# Tuning a nanobody against a DUF4158 domain

The surface this nanobody covered was a patch of helices and loops, where leucine, isoleucine, valine and phenylalanine lay among polar and positively charged side chains. It belonged to a DUF4158 domain-containing protein from Ktedonobacterales.

Target sequence: MKCQWEHEELIEHWILSAWDQAQVGNKTGATRLGFAVLLKFFQRKGRFPFFKNEIPGGIISFVATQVGVEPSEYLQYDWQGRTIEYHRALIRKALGFKESSQEDAAHATVAHDRSASARTSR

Starting nanobody: QVQLQESGGGLVQPGGSLRLSCAASGFISRFAQLRWYRQAPGEEREFVAFITTIGGYTNYADSVKGRFTISRDNGKNTLYLQMNSLKPEDTAVYFCVAVDYFPQQSWGQGTQVTVSS

Here is the predicted structure of the unmutated complex.
Amino acid sequence: MKCQWEHEELIEHWILSAWDQAQVGNKTGATRLGFAVLLKFFQRKGRFPFFKNEIPGGIISFVATQVGVEPSEYLQYDWQGRTIEYHRALIRKALGFKESSQEDAAHATVAHDRSASARTSR
Amino acid sequence: QVQLQESGGGLVQPGGSLRLSCAASGFISRFAQLRWYRQAPGEEREFVAFITTIGGYTNYADSVKGRFTISRDNGKNTLYLQMNSLKPEDTAVYFCVAVDYFPQQSWGQGTQVTVSS
Repeated sequence: MKCQWEHEELIEHWILSAWDQAQVGNKTGATRLGFAVLLKFFQRKGRFPFFKNEIPGGIISFVATQVGVEPSEYLQYDWQGRTIEYHRALIRKALGFKESSQEDAAHATVAHDRSASARTSR
Repeated sequence: QVQLQESGGGLVQPGGSLRLSCAASGFISRFAQLRWYRQAPGEEREFVAFITTIGGYTNYADSVKGRFTISRDNGKNTLYLQMNSLKPEDTAVYFCVAVDYFPQQSWGQGTQVTVSS
């Protein structure tokens, strides 16, 4: 069992609202779970995860149960494909953020090079 | 711990219908999923259907798809299973199950459904 503060984190930040479930829509399997995880992560952090394993397995299981998908399906979500790029765009649009690669690049590095916004500055 | 009580079982002819109910002693909104399972004599328990409590996403076993409909009423803390076009192979004890977010299961006592001439 997770400790007290981990349960508090899960309940406070990782329960999907009715609005969240509507954004998930009719997606299935790995895409349903991957999208739900990205949506909740973005809402909590204001950014997308830099890599797949940034999200602990307990959180994956917590989200998976809510959307009716086996947690193991997360392994099949492609972290380097067009689907995740599309999901990121959908989430930004749904939350009212304007998509801007120039702004992302400016915010992510000390004024210059990054092949990706915040990811290159680490 | 929530207590779950099924009702609505009974004897019905092939092609007939029944609606099962599952009343919960606490708020069903505290669970992530609500499920139906069944067990025929001498068989292992078999998944029938689930519904997620938020969003209403449903899934059915292939053997019941198109014939059974799962639903719930949050105001009454009740889960339902509408069973249509019943067949003798649907004869079983039907169990209501609530799955929390971690996920742990709470099981009802079951209600008998018998489909025979």

Residues are numbered sequentially along each chain, without an antibody numbering scheme. Every structure and binding verdict here was computed, and none was measured.

In the starting model, the binder's CDR1 set Ala32 against target Thr65 and Gln66, while Gln33 hydrogen-bonded to the Thr65 backbone. In CDR2, Phe50 met target Gly68, Thr52 met Val67, Ile54 met Ala18 and Gln21, and Tyr57 met Arg32. In CDR3, Tyr101 and Phe102 shared target Phe62, and Pro103 rested on Thr65. Each variant was made from the best design so far, the incumbent.

## Gln33→Thr/Tyr101→Ser

Judged against the incumbent, this variant's predicted hold on the target was far looser. Binder Gln33 had lain against target Thr65 and bonded to its backbone, and Tyr101 had covered target Ile15, Phe62 and Gln66. The variant had no reliable pose. Both shorter side chains may have fallen short of their partners, but their effects could not be separated.

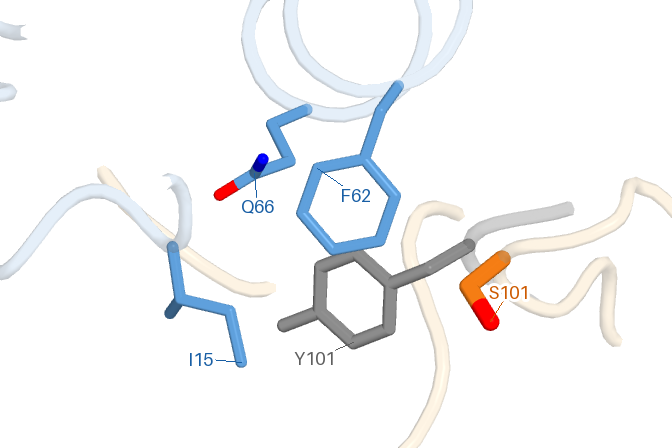
Tyr101→Ser overlaid on the earlier pose, with the old side chain gray, the new one orange, and target Ile15, Phe62 and Gln66 blue. In every panel, a dashed line is a polar contact in that particular model; a bond that most other predictions lack is treated as absent in the text.

## Tyr101→Arg

For Tyr101→Arg, the prediction was a large loss of affinity. No dependable complex emerged. Arginine has reach, but its flexible, charged side chain was probably a poor replacement for a ring lying against the target's nonpolar Ile15 and Phe62.

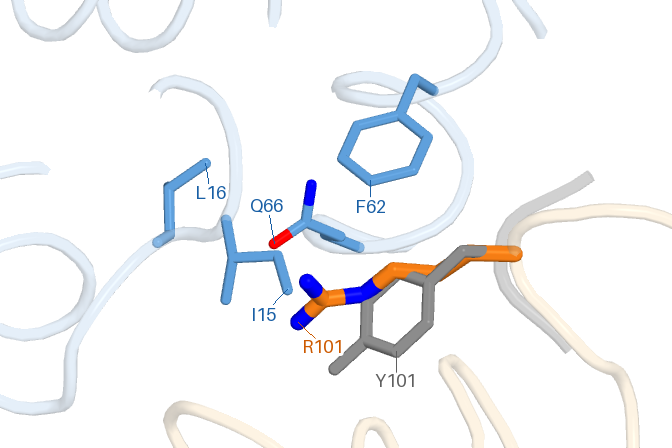
Tyr101→Arg overlaid on the earlier pose near target Ile15, Leu16, Phe62 and Gln66.

## Tyr57→Arg

The Tyr57→Arg form was predicted to grip the target much less tightly. The tyrosine had leaned on target Arg32, and aromatic rings pair well with arginine's flat, charged tip. The variant could not be placed with confidence, perhaps because it lost that ring and brought two positive charges together.

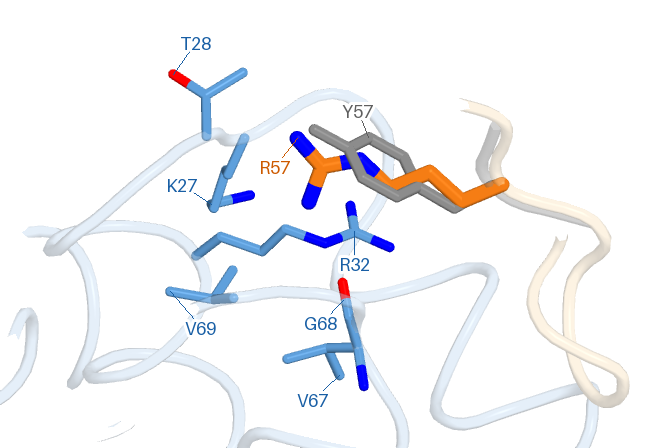
Tyr57→Arg overlaid on the earlier pose near target Lys27, Thr28, Arg32 and Val67.

## Tyr101→Trp

In terms of predicted binding, Tyr101→Trp was a long step backward. Even with an aromatic side chain retained, the pose became uncertain. The space beside target Ile15, Phe62 and Gln66 may have suited tyrosine's size or hydroxyl better than the broader indole.

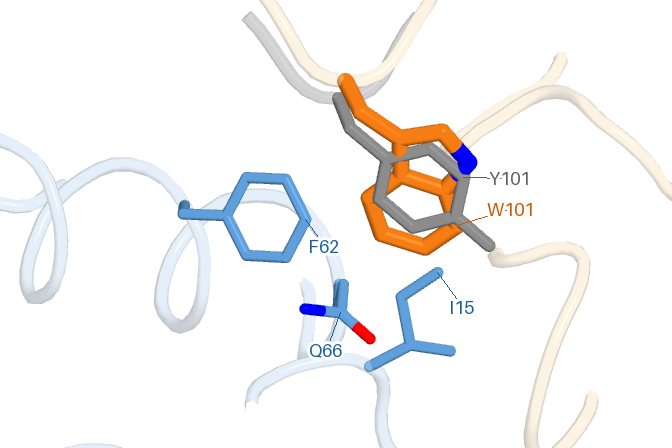
Tyr101→Trp superimposed on the earlier pose beside target Ile15, Phe62 and Gln66.

## Tyr57→Leu/Val99→Ala

Versus the incumbent, this variant was expected to be much the weaker binder. Leucine removed the ring facing target Arg32, and alanine shortened a binder residue that had only grazed target Thr65. No trustworthy pose remained, and either substitution could have been responsible.

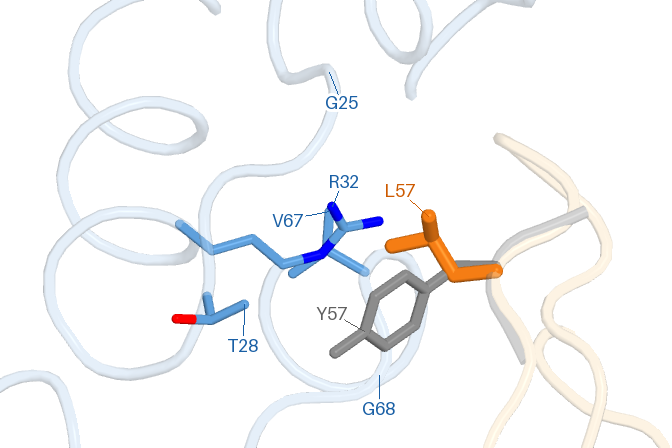
Tyr57→Leu superimposed on the earlier pose beside target Thr28, Arg32 and Val67.

## Ile54→Val

With Ile54→Val swapped in, the nanobody ended up a stronger predicted binder and became the new incumbent. Valine kept isoleucine's contacts with target Ala18 and Gln21, including the hydrogen bond from the binder's backbone to Gln21. A similar branched shape with one carbon fewer may have fitted more easily, though the unchanged contacts did not explain the gain.

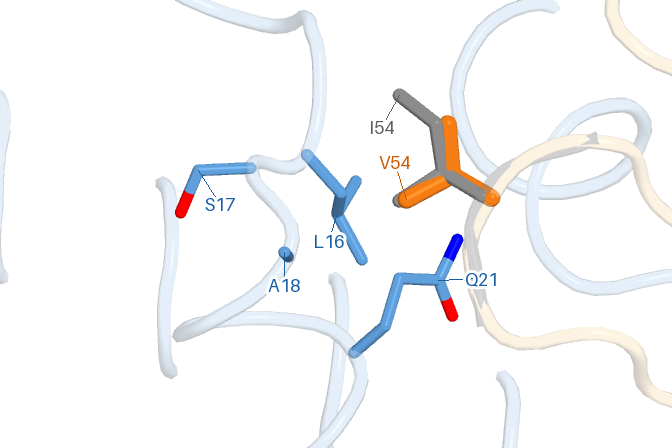
Ile54→Val beside target Leu16, Ser17, Ala18 and Gln21.

## Val99→Ala

Against the new incumbent, the Val99→Ala variant's modelled hold was far looser. This substitution alone was enough to leave the pose unresolved. Valine's faint contact with target Thr65 hardly accounted for that, so it may instead have supported the shape of CDR3.

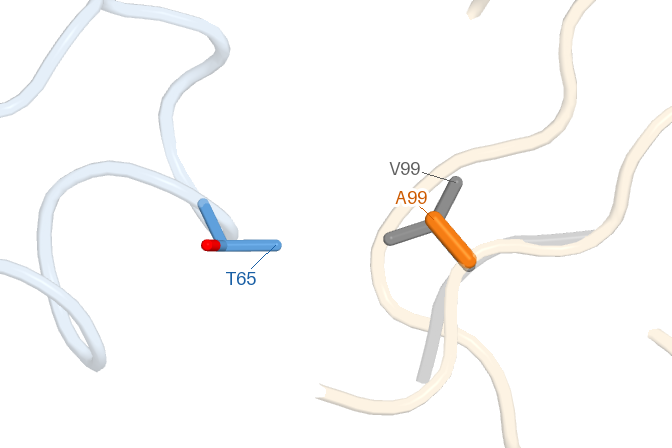
Val99→Ala overlaid on the earlier pose near target Thr65.

## Phe50→Met/Asp100→Ser

The predicted outcome for this pair was a gain of affinity, and both substitutions joined Val54 in the incumbent. Methionine lay on target Gly68 as phenylalanine had, and serine, like aspartate, only brushed target Thr65. A flexible chain may have settled better over the glycine, or removing a charge from CDR3 may have helped. Neither substitution was tried alone.

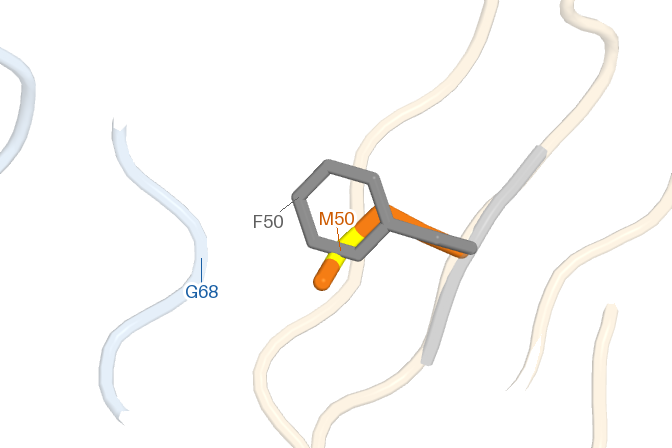
Phe50→Met beside target Gly68.

## Tyr101→Thr

The Tyr101→Thr form gripped far less tightly in the prediction. In the incumbent, the ring had rested on target Phe62 and Gln66, whereas the variant found no convincing pose. Threonine kept a hydroxyl but presumably lacked the reach and flat surface to cover those residues.

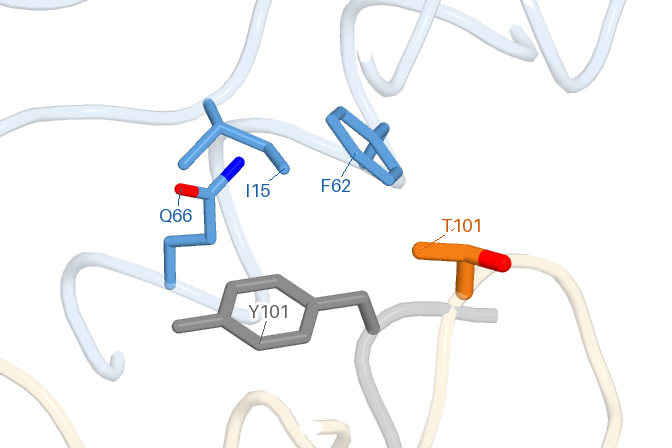
Tyr101→Thr with target Ile15, Phe62 and Gln66.

## Thr52→Phe/Phe102→Tyr

For computed binding, this pair was a large step back. Binder Thr52 had sat against target Val67, and Phe102 among target His7, Leu10, Ile11 and Phe62. The variant's placement was unreliable. A ring at 52 might have crowded Val67, or the added hydroxyl at 102 might have been costly to bury in a mostly nonpolar patch.

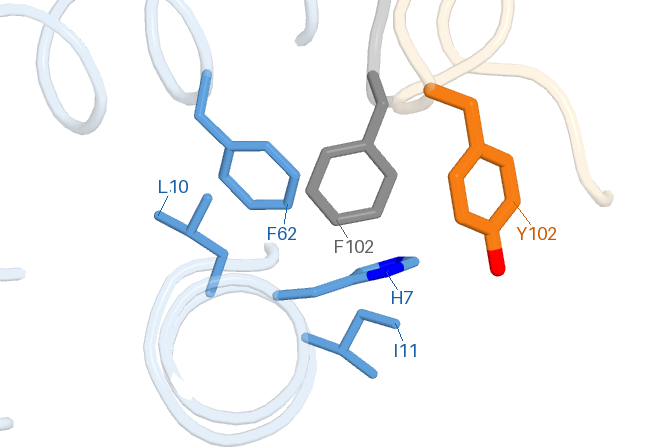
Phe102→Tyr overlaid on the earlier pose among target His7, Leu10, Ile11 and Phe62.

## Val54→His/Tyr57→Lys

Compared with the incumbent, this variant was predicted to be a far weaker binder. Histidine brought a larger, polar ring to the position facing target Ala18 and Gln21, while lysine replaced the aromatic partner of target Arg32 with a like charge. Either could explain why no credible pose was found.

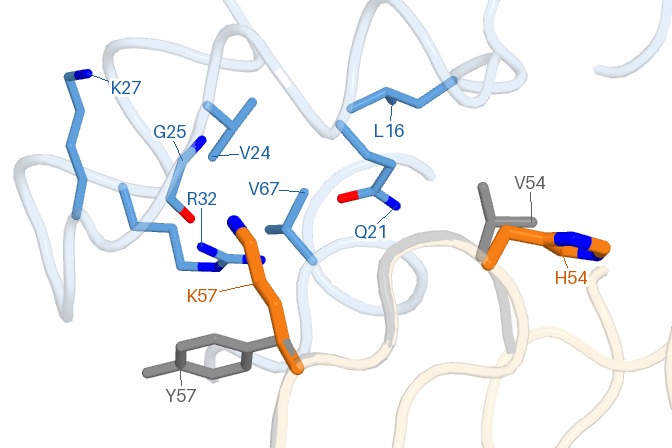
Val54→His/Tyr57→Lys overlaid on the earlier pose near target Gln21, Lys27, Arg32 and Val67.

## Thr52→Ser

Swapping in Thr52→Ser left a much weaker predicted binder. Serine kept the hydroxyl and gave up only a methyl group, yet the pose became doubtful. That methyl may have supplied the packing against target Val67 or helped hold CDR2 in shape.

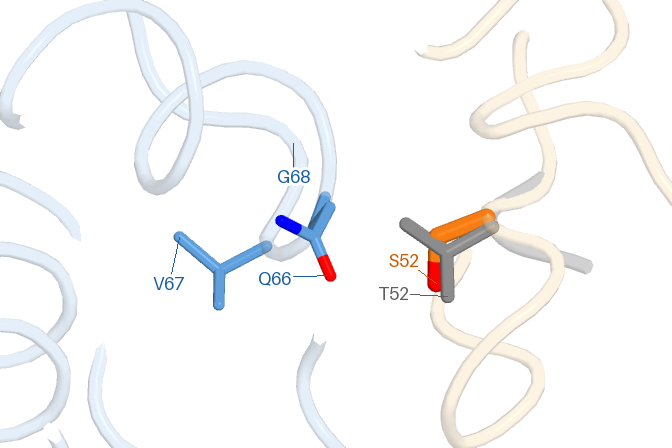
Thr52→Ser superimposed on the earlier pose beside target Gln66, Val67 and Gly68.

## Tyr57→Arg in a new background

Judged against an incumbent now carrying Val54, Met50 and Ser100, Tyr57→Arg again gave a far looser predicted hold. As before, removing the ring beside target Arg32 left no dependable pose, suggesting that the preference for tyrosine had survived the nearby changes.

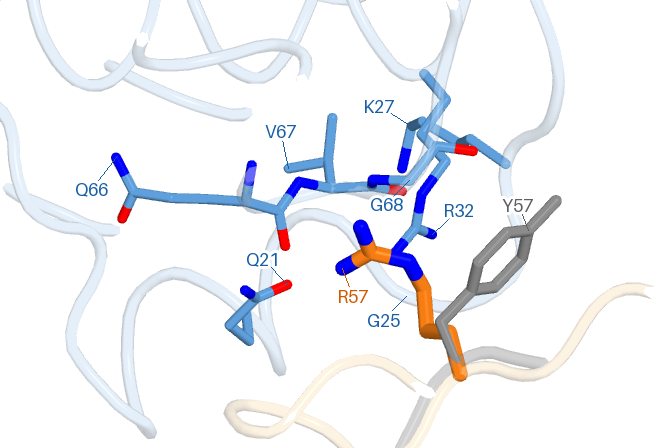
Tyr57→Arg superimposed on the earlier pose near target Gln21, Lys27, Arg32 and Val67.

## Ala32→Phe/Tyr101→Ile

The forecast for this pair was a steep loss of affinity. Binder Ala32 had touched only target Gln66 in the incumbent, and phenylalanine reached Phe62 and Thr65 as well. Binder Ile101 kept tyrosine's contact with Phe62 but lost Gln66.

Elsewhere, the Val54 backbone lost its hydrogen bond to target Gln21, and binder Phe102 came away from target Ile11 and Phe62. The two substitutions may have shifted the whole binder, so that new local packing came at the expense of the wider interface.

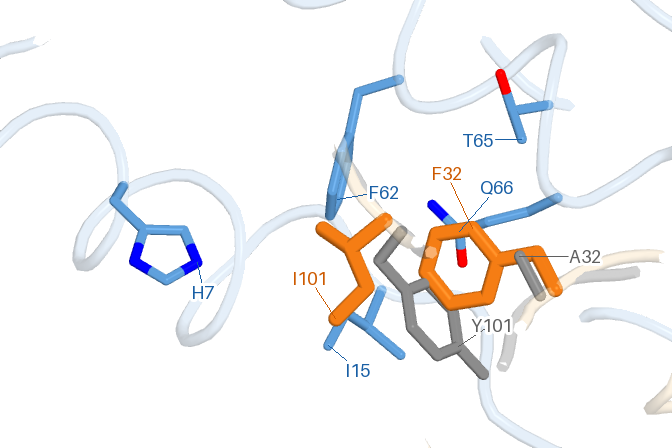
Ala32→Phe/Tyr101→Ile with target His7, Ile15, Phe62, Thr65 and Gln66.

## Pro103→Gly

In terms of predicted binding, Pro103→Gly was an improvement, and it was carried forward. By this stage the proline only skimmed target Thr65, and glycine made no consistent contact with the target, so direct contacts did not explain the gain. A freer backbone may have let neighbouring Tyr101 and Phe102 sit with less strain.

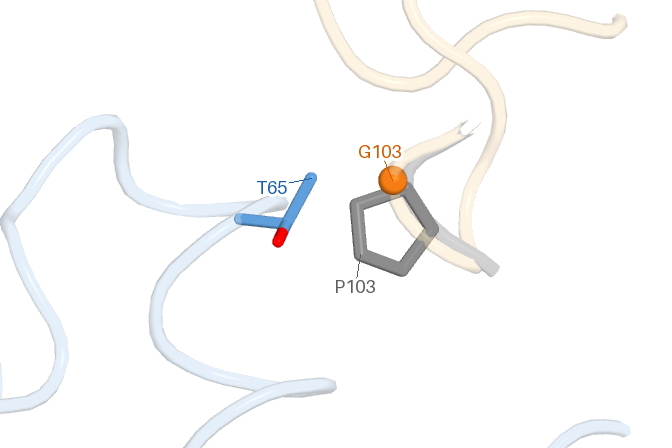
Pro103→Gly near target Thr65.

## Thr52→Pro

Versus the incumbent, Thr52→Pro was expected to bind far more weakly. Threonine had lain against target Val67, and the proline variant had no well-defined pose. Proline removes both the hydroxyl and the backbone NH and restricts the chain, which may have distorted CDR2.

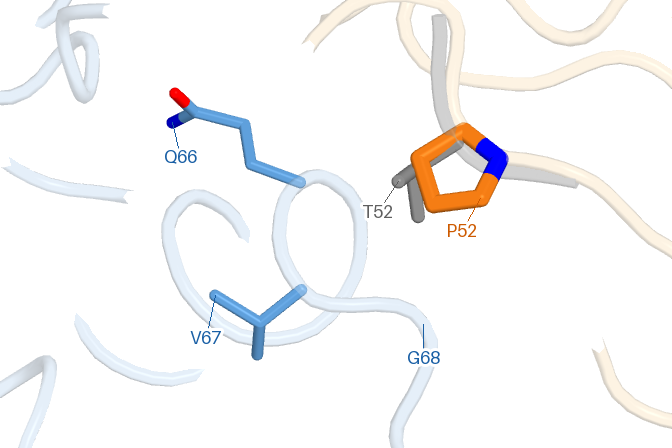
Thr52→Pro overlaid on the earlier pose beside target Gln66, Val67 and Gly68.

## What this target wanted

The best design combined Phe50→Met/Ile54→Val/Asp100→Ser/Pro103→Gly. It was predicted to bind far better than the starting nanobody, with a confidently modelled interface.

Final sequence: QVQLQESGGGLVQPGGSLRLSCAASGFISRFAQLRWYRQAPGEEREFVAMITTVGGYTNYADSVKGRFTISRDNGKNTLYLQMNSLKPEDTAVYFCVAVSYFGQQSWGQGTQVTVSS

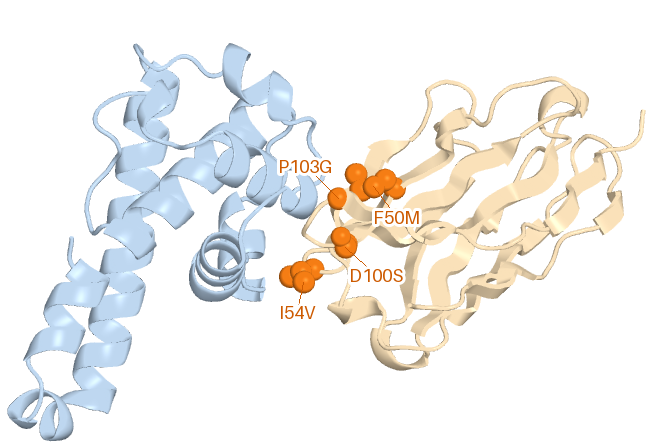
The final complex, with the target pale blue, the binder pale orange, and side chains that differ from the start as orange spheres.

The predictions favored a binder with aromatic anchors. Tyr101 covered target Ile15, Phe62 and Gln66, and arginine, tryptophan and threonine each fared far worse there. Tyr57 lay against target Arg32, where the models argued against a positively charged replacement. Phe102 occupied the largely nonpolar patch of target His7, Leu10, Ile11 and Phe62, although it was only ever changed as part of a pair.

Smaller residues mattered too. The models preferred threonine at binder position 52, against target Val67, and valine at 99 despite its minimal contact. Trimming either was costly. Ala32 and the hydrogen-bonding Gln33 stayed beside target Thr65 and Gln66, but neither was tested alone.

The predicted gains came around these positions: a compact valine at 54, a flexible glycine at 103, and methionine at 50 together with serine at 100. Overall, the predictions favored adjusting the anchors' surroundings while avoiding changes to the size or charge of the anchors themselves.